Designing a nanobody against a COQ10 START domain protein

Our target was the coenzyme Q-binding protein COQ10 START domain-containing protein from Sordariales.

Here is its sequence, which may be one domain of the protein: MVHISSEIEINRPPADVRAVVLDFPNWPQWLKTGLLLRPLDTTKPGTALRRGDKLHSDFEGIVVKPVVVENTPATFQWRGSFHGLIKGHHSVFFKDSEKTLGGTTLVHSEEVKGVLAFMFRKKAKQGKVTQEAIRGFNRDLKARAEAL

And here is the starting nanobody, numbered sequentially along the chain: EVQLLESGGGEVQPGGSLRLSCAASGFTVSNSIMSWYRQAPGKQREWVSTITPAGTGYYAESVKGRFTISRDNAKNTLYLQMSSLRAEDTAVYYCAKIDMTTKEERKTIILKIYWGQGTLVTVKP

A model of the two together, with the target as the first chain:
């Protein structure tokens, strides 16, 4: 198993940050990295997503149809499989910040399993690409949330 | 040219066993990531099992403990031993060679999957 994680301080309440994340149709307006995510059922708003609902994910050329694992005020999580060779569990946590009064500590992580999980190790090319994409997501989310 | 030819499919009773074979040419099976996939009527193709060059087998949860992937390097052939077969195992089974490359300009992996023609396994109700 490989674990990749990054966090960032966002000067907005967790509920506001979560609302930006769950507003999937507007992701192209602010997200510049290679992660694309949307509900498979386009009639369902992000706030209505429940455990088991399906998504469409494209992460740096890896396209999967993951399922929602958790959608609460504290976290949004999903898991997926790419051809059975790479299995990912992706998590976004919206924590009350201890550093930024009234703000959010946003923790963004992924756990990678499967026969090809070794490719995502910290020093490997795909691991570096993934780490940079997660960091970029966090920066873009911060910028978007703080501008609203 | 990569060629994969599956055989060994057929009809079997529930609880029965079958052994699928995949004769490969144009590459060396023991140096490759080799997989079995299956596709039931009306469903998407799903992963069943993978064997790595090191000889380690990996399995989908639905077949773990019932299926065994193996190879015969002298015959350049991949196998899937299926036991305790169930109705839900009915599908066309495909042999696959998994090629990985890193596309330099995109700094990401590219997976190319070479498919065989498939062999039908039917588990009678």
């Amino acid at each position: 198993m490989v674990h990749i994680s990054s966090e960032i301080e966002i000067n907005r309440p967790p509920a506001d940050v979560r609302a930006v994340v769950l507003d999937f149709p507007n992701w192209p307006q602010w997200l510049k990295t290679g992660l694309l995510l949307r509900p498979l059922d386009t009639t369902k708003p992000g706030t209505a997503l429940r455990r088991g609902d399906k998504l469409h994910s494209d992460f740096e050329g890896i396209v999967v149809k993951p399922v929602v694992v958790e959608n609460t005020p504290a976290t949004f999580q999903w898991r997926g499989s790419f051809h059975g060779l790479i299995k990912g569990h992706h998590s976004v946590f919206f924590k009350d910040s201890e550093k930024t009064l009234g703000g959010t500590t946003l923790v963004h992580s992924e756990e990678v399993k499967g026969v090809l999980a070794f490719m995502f190790r910290k020093k490997a090319k795909q691991g570096k690409v993934t780490q940079e994409a997660i960091r970029g997501f966090n920066r873009d989310l911060k910028a978007r949330a703080e501008a609203l | 040219e990569v060629q994969l030819l599956e055989s060994g499919g057929g009809e079997v009773q529930p609880g029965g066993s079958l052994r699928l074979s995949c004769a490969a040419s144009g590459f060396t099976v023991s140096n490759s990531i080799m997989s079995w996939y299956r596709q039931a009527p009306g469903k998407q193709r799903e992963w069943v099992s993978t064997i790595t060059p090191a000889g380690t087998g990996y399995y989908a949860e639905s077949v773990k403990g019932r299926f065994t992937i193996s190879r015969d390097n002298a015959k350049n052939t991949l196998y899937l031993q299926m036991s305790s077969l169930r109705a839900e195992d009915t599908a066309v089974y495909y042999c696959a060679k998994i090629d990985m490359t890193t596309k330099e300009e995109r700094k990401t992996i590219i997976l190319k999957i070479y498919w065989g023609q498939g062999t039908l396994v039917t588990v009678k109700p």

Every structure and outcome I'll describe was predicted by a structural model, so take them as plausible but untested by experiment.

The first design was S35M+T108H, in the binder's CDR1 and CDR3. For this binder, the pair was predicted to hinder binding severely. The binder's S35 had only grazed target L85, while its T108 had rested against target E60. The variant could not be placed reliably on the target, so I can't tell you which larger side chain was responsible. We stayed with the starting design.

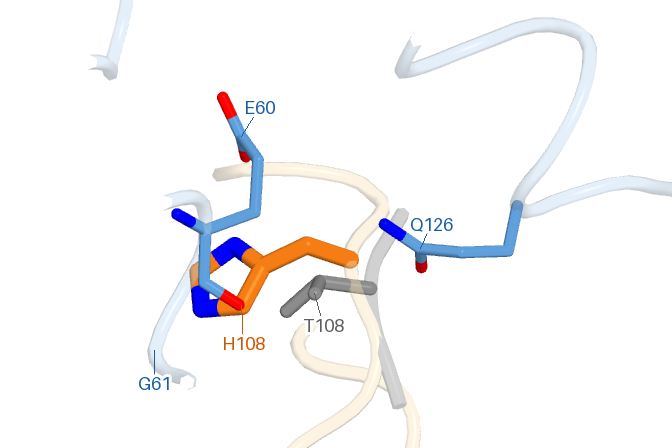
T108H is shown with target E60, G61 and Q126, with the old side chain in gray, the new one in orange and target residues in blue. Throughout, dashed lines are the polar contacts of just the one model drawn; the text counts only contacts that most of the models share.

Next came M100I, in CDR3, for which we'd expect stronger binding than the starting design's. Methionine had touched target L116 and M119; isoleucine touched M119 and Q126. The whole binder shifted, bringing its I33 against target L116 and its W47 against target L85 and V115, while its T50 left V115. The shorter, branched side chain may have let the nanobody settle more snugly onto this hydrophobic patch. This became the best design so far.

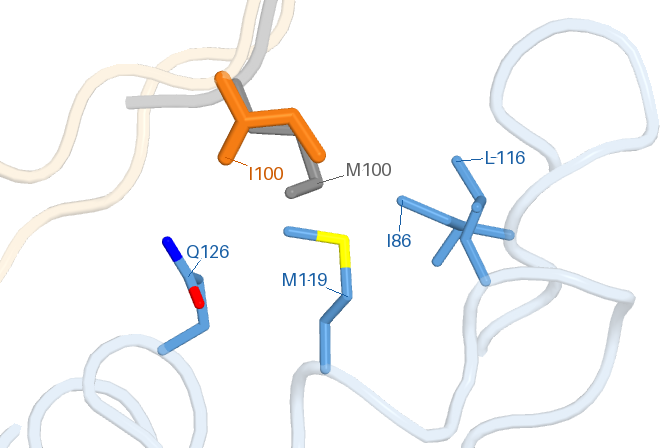
M100I is shown with target I86, L116, M119 and Q126, with the old binder laid onto the new pose.

The R106N+K107V variant, also in CDR3, probably bound the target worse. The binder's R106 had formed a salt bridge with target E60, and the short, neutral asparagine found no lasting partner. At binder position 107, lysine had lain against target E132, whereas valine met K125 and V129. The pose moved again, and the contacts just gained by the binder's I33 and W47 disappeared. Either the broken bridge or the shift could explain the result. Neither mutation was kept.

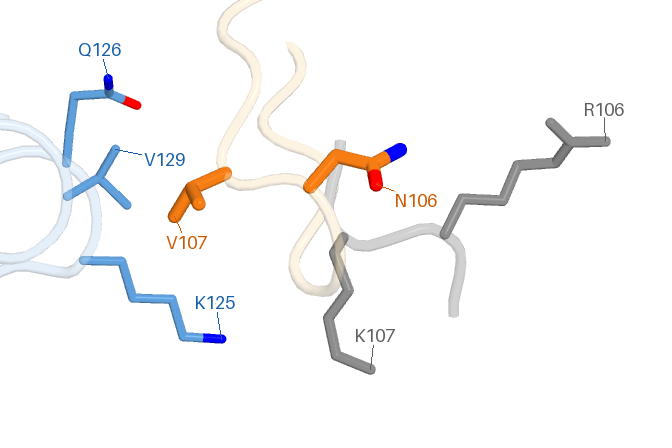
R106N+K107V is shown with target K125, Q126 and V129, with the old binder laid onto the new pose.

With Y58F+I109T, in CDR2 and CDR3, predicted affinity for the target decreased. Phenylalanine sat against target V115 just as tyrosine had. But the binder's I109 had reached target F120, Q126 and V129, and threonine held only Q126. A salt bridge appeared between binder E104 and target K125, apparently without compensating. I suspect the polar threonine suited this largely hydrophobic spot poorly, though it wasn't tested alone. We dropped both.

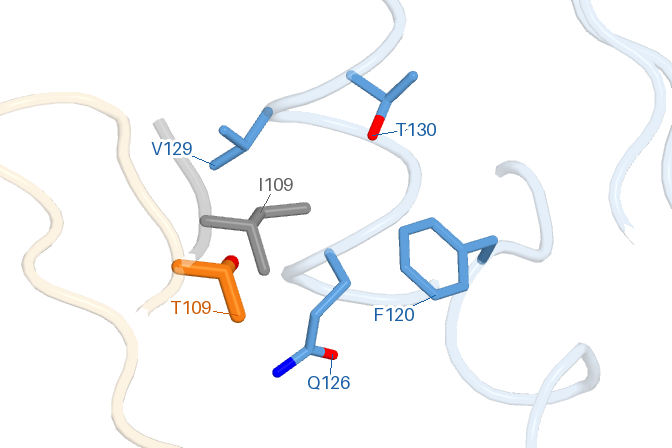
I109T is shown with target F120, Q126, V129 and T130.

Then came I98Q+R106A, both in CDR3, which hindered binding in the model. The binder's I98 had leaned on target L85. Glutamine kept that contact and added target F82, but it put a polar amide among nonpolar side chains. Meanwhile, alanine gave up the salt bridge to target E60. Either could have been costly, and the best design so far was unchanged.

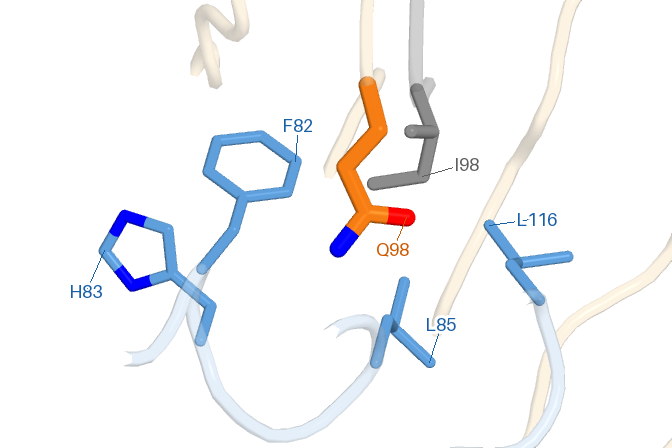
I98Q is shown with target F82, H83, L85 and L116.

For K112E, in CDR3, we'd expect binding on par with the best design so far. Lysine and glutamate each just brushed target F82. Reversing a charge with so little effect suggested a position on the fringe of the interface. The mutation was not carried into the next design.

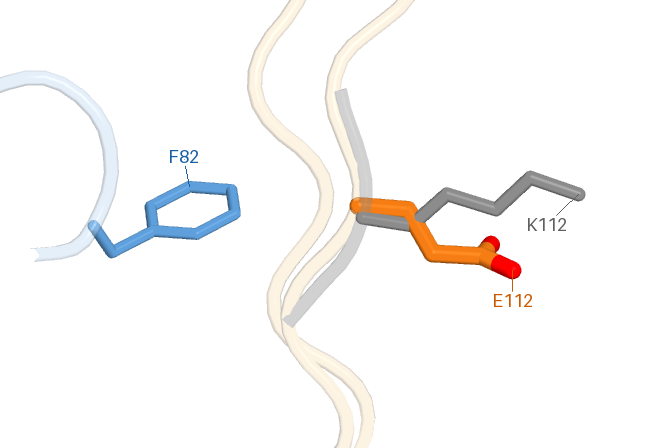
K112E is shown beside target F82.

The T108V variant, again in CDR3, probably bound the target better. Threonine and valine have nearly the same shape, and both lay against target F59. Exchanging a hydroxyl for a methyl presumably gave that aromatic ring a more suitable neighbor, with less cost for shedding water. The binder's E104 also picked up a contact with target V129. We kept T108V alongside M100I.

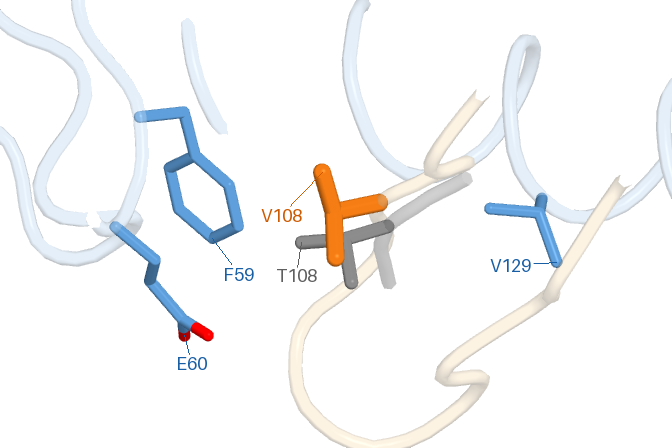
T108V is shown with target F59, E60 and V129.

The next design combined E104P+K107A+I109V+L111F, all in CDR3, and its computed affinity increased. Proline stayed against target V129, alanine against E132 and A133, and valine against F120, Q126 and V129. Phenylalanine kept leucine's contacts with target F82 and I86 and also reached F120. Target Q126 traded a hydrogen bond with binder T102 for a backbone hydrogen bond with binder I100, though it still touched T102, and binder W115 left target H83.

Why might that help? The ring may have filled its hydrophobic site more fully, proline may have stiffened the loop, and losing the lysine removed a positive charge near target R139. We can't divide the credit, and all four went forward.

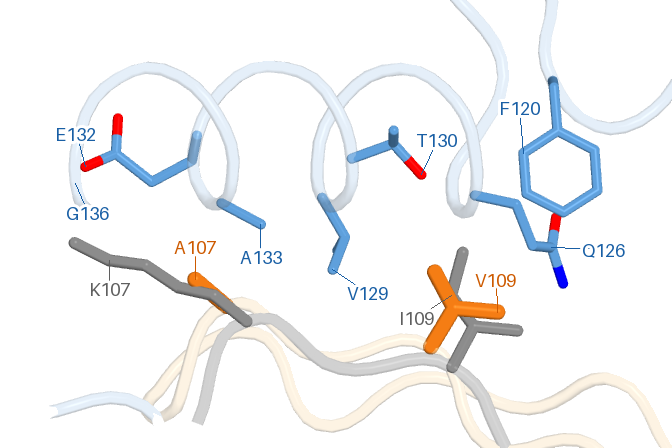
K107A+I109V is shown with target F120, Q126, V129, T130, E132, A133 and G136.

Now consider T50K, in CDR2, which was predicted to hinder binding greatly. Threonine had made only glancing contact with target L85, and with lysine the model found no convincing complex. My inference is that a long, charged side chain fitted badly beside that hydrophobic surface. So even a lightly touching residue can be hard to replace. Threonine stayed.

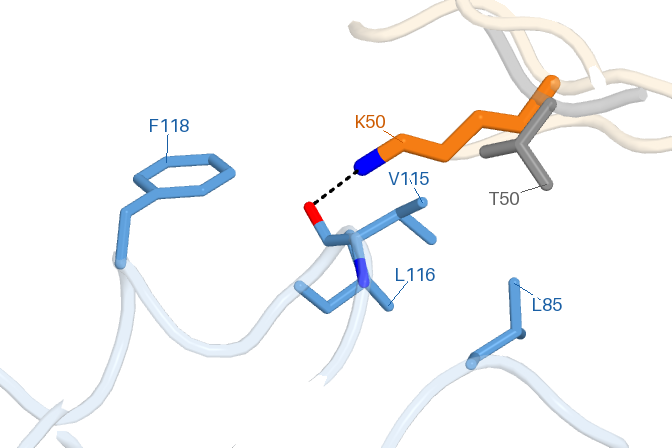
T50K is shown with target L85, V115, L116 and F118.

For Y58L+T102A, in CDR2 and CDR3, we'd expect stronger binding than the best design so far. Tyrosine had rested on target V115, while leucine only skimmed V115 and L116. Alanine kept threonine's contacts with target K125, Q126 and V129. Elsewhere, binder I100 moved from target Q126 to F120, binder I110 met target F59, and binder W115 returned to target H83. Perhaps the smaller side chains allowed their neighbors to fit better. Both were kept.

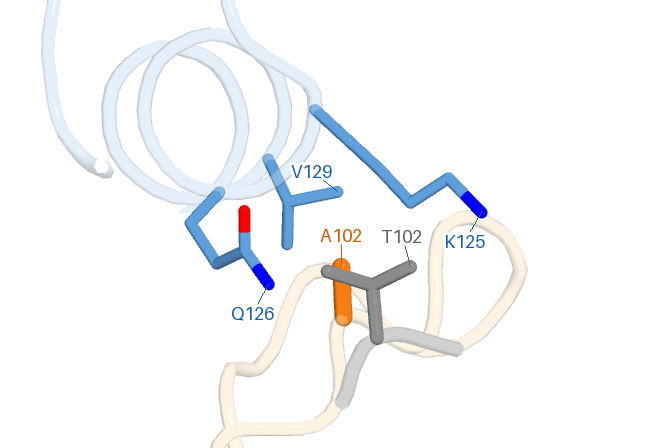
T102A is shown with target K125, Q126 and V129.

The K112F variant, in CDR3, probably bound the target about equally well. Lysine had grazed target F82, and phenylalanine grazed both F82 and I62. The ring apparently never buried enough surface to matter, so we left it out.

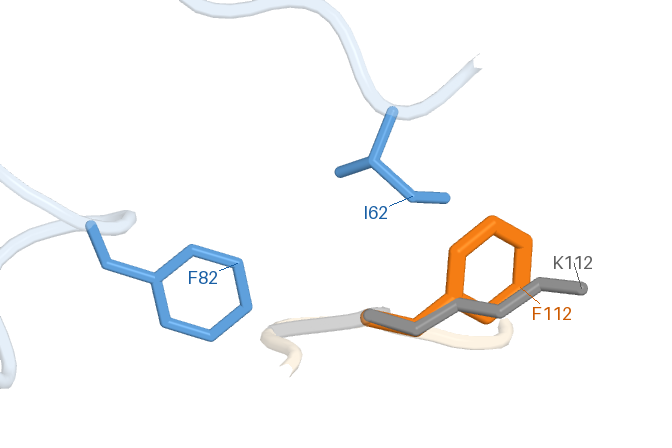
K112F is shown with target I62 and F82.

With I98W, near the start of CDR3, modelled affinity decreased sharply. Isoleucine had contacted target L85, while tryptophan reached F82, H83, L85 and L116. However, binder I100 lost its hold on target F120. The bulky ring may have crowded the site and disturbed the loop, a reminder that touching more residues needn't mean fitting better. We retained isoleucine.

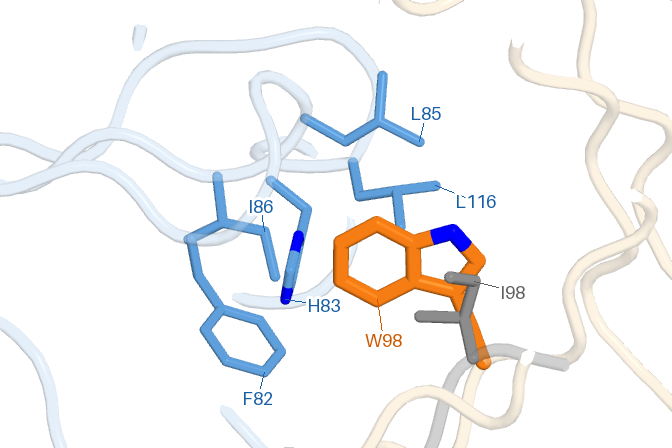
I98W is shown with target F82, H83, L85, I86 and L116.

Further along CDR3 came F111R. For this binder, it was predicted to hinder binding badly. Phenylalanine had nestled among target F82, I86 and F120, and the arginine variant had no dependable pose. Most likely, that nonpolar cluster offered nothing to offset the cost of burying a charge. Phenylalanine remained.

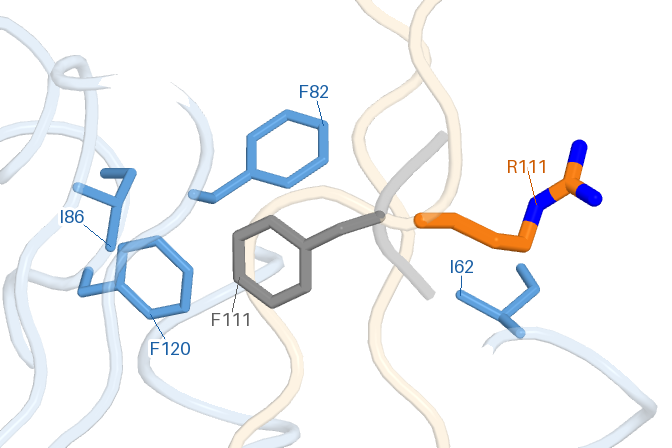
F111R is shown with target I62, F82, I86 and F120, with the variant laid onto the earlier design's pose.

For K103R+K112E, both in CDR3, we'd expect binding to be stronger than that of the best design so far. Before and after, binder position 103 only brushed target V129, and binder position 112 only brushed target F82. Binder I110 gained a contact with target I62, but the mutated residues' own contacts don't explain the gain. K112E alone had been neutral in an earlier background, so we can't simply credit the arginine. We carried both forward.

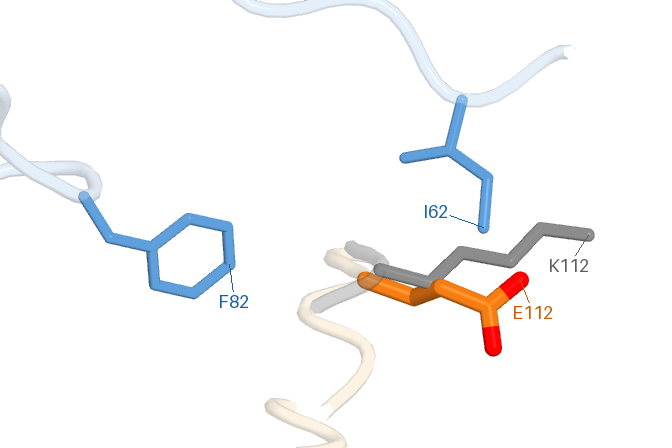
K112E is shown with target I62 and F82.

The T50W+R106K+A107M+F111V variant, spanning CDR2 and CDR3, probably bound the target far worse. In the binder, T50 had been near target L85, R106 had touched target F59 and paired with E60, A107 had met target A133, and F111 had sat among target F82, I86 and F120. No trustworthy pose emerged afterward. Tryptophan and methionine may have been too large, valine too small, or lysine a poor substitute for arginine. All four were discarded.

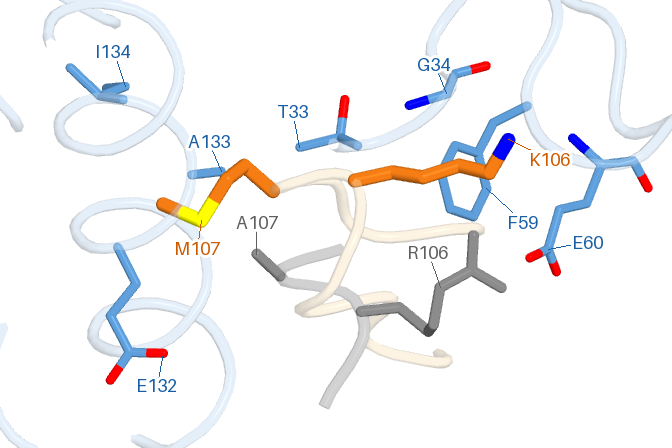
R106K+A107M is shown with target T33, G34, F59, E60, E132, A133 and I134, with the variant laid onto the earlier design's pose.

With S35T+V109A, in CDR1 and CDR3, predicted affinity fell steeply. Threonine, like serine, scarcely reached target L85. Alanine held on to target F120 but lost valine's contacts with Q126 and V129. New contacts from binder Y37, I98 and I100 to target L85, F82 and I86, respectively, didn't rescue the design. As with I109T, lost packing at binder position 109 is a plausible cause, although both designs that enlarged binder S35 also fared very badly. We kept neither mutation.

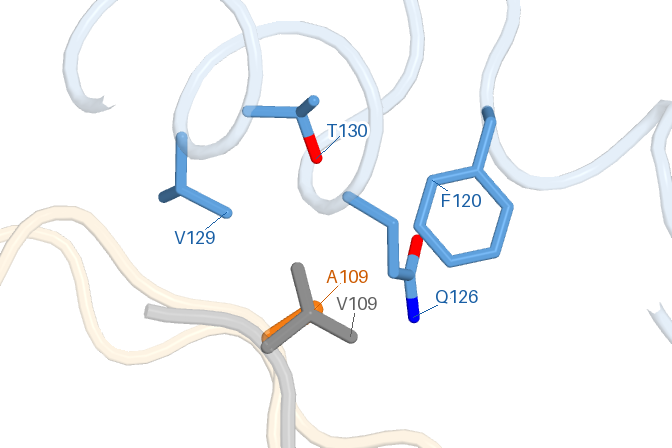
V109A is shown with target F120, Q126, V129 and T130.

Then came A102I+R103T, in CDR3, which the model expected to hinder binding severely. The binder's A102 had lain against target K125, Q126 and V129, while its R103 had just touched V129. The variant could not be positioned with confidence. Isoleucine may have been too bulky against that helix, but losing the arginine could also have mattered. The pair was set aside.

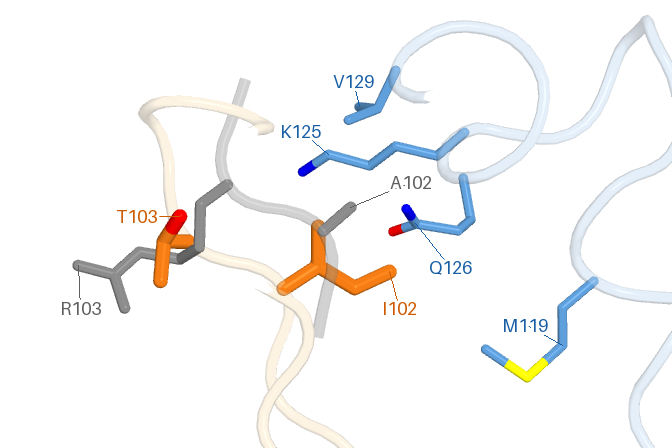
A102I+R103T is shown with target M119, K125, Q126 and V129.

The best design overall therefore carried Y58L+M100I+T102A+K103R+E104P+K107A+T108V+I109V+L111F+K112E. It was predicted to bind far better than the starting nanobody, with a confidently modelled interface.

Here is its sequence: EVQLLESGGGEVQPGGSLRLSCAASGFTVSNSIMSWYRQAPGKQREWVSTITPAGTGLYAESVKGRFTISRDNAKNTLYLQMSSLRAEDTAVYYCAKIDITARPERAVVIFEIYWGQGTLVTVKP

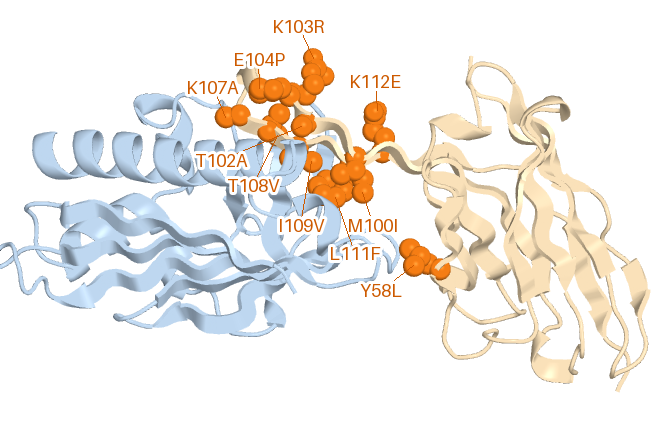
The whole final complex is shown with the target in pale blue, the binder in pale orange and the side chains that differ from the start as orange spheres.

So what does this target want from a binder? The predictions favored a largely hydrophobic CDR3 with closely fitted side chains. That meant isoleucine at binder position 98 against target L85, isoleucine at 100 against target M119 and F120, and valine at 108 against target F59. It meant valine or isoleucine at 109 against target F120, Q126 and V129, and phenylalanine at 111 among target F82, I86 and F120. Compact binder residues, A102, P104 and A107, lined the target's helix, and binder R106 supplied a salt bridge to target E60. Around them, the binder's I33, W47 and L58 covered the patch formed by target L85, V115, L116 and M119, its I110 met target I62, and its Y37, I113 and W115 gathered at target H83, with Y37 hydrogen bonding to the backbone.

The predictions argued against lysine at binder position 50, arginine at 111 and tryptophan at 98. More tentatively, because those mutations came with others, they disfavored enlarging the binder's S35, putting bulk at 102, replacing R106, or putting alanine or threonine at 109. Binder position 112 tolerated either charge or an aromatic ring. Above all, the predictions favored matching the size of each nonpolar side chain to the space the target offered.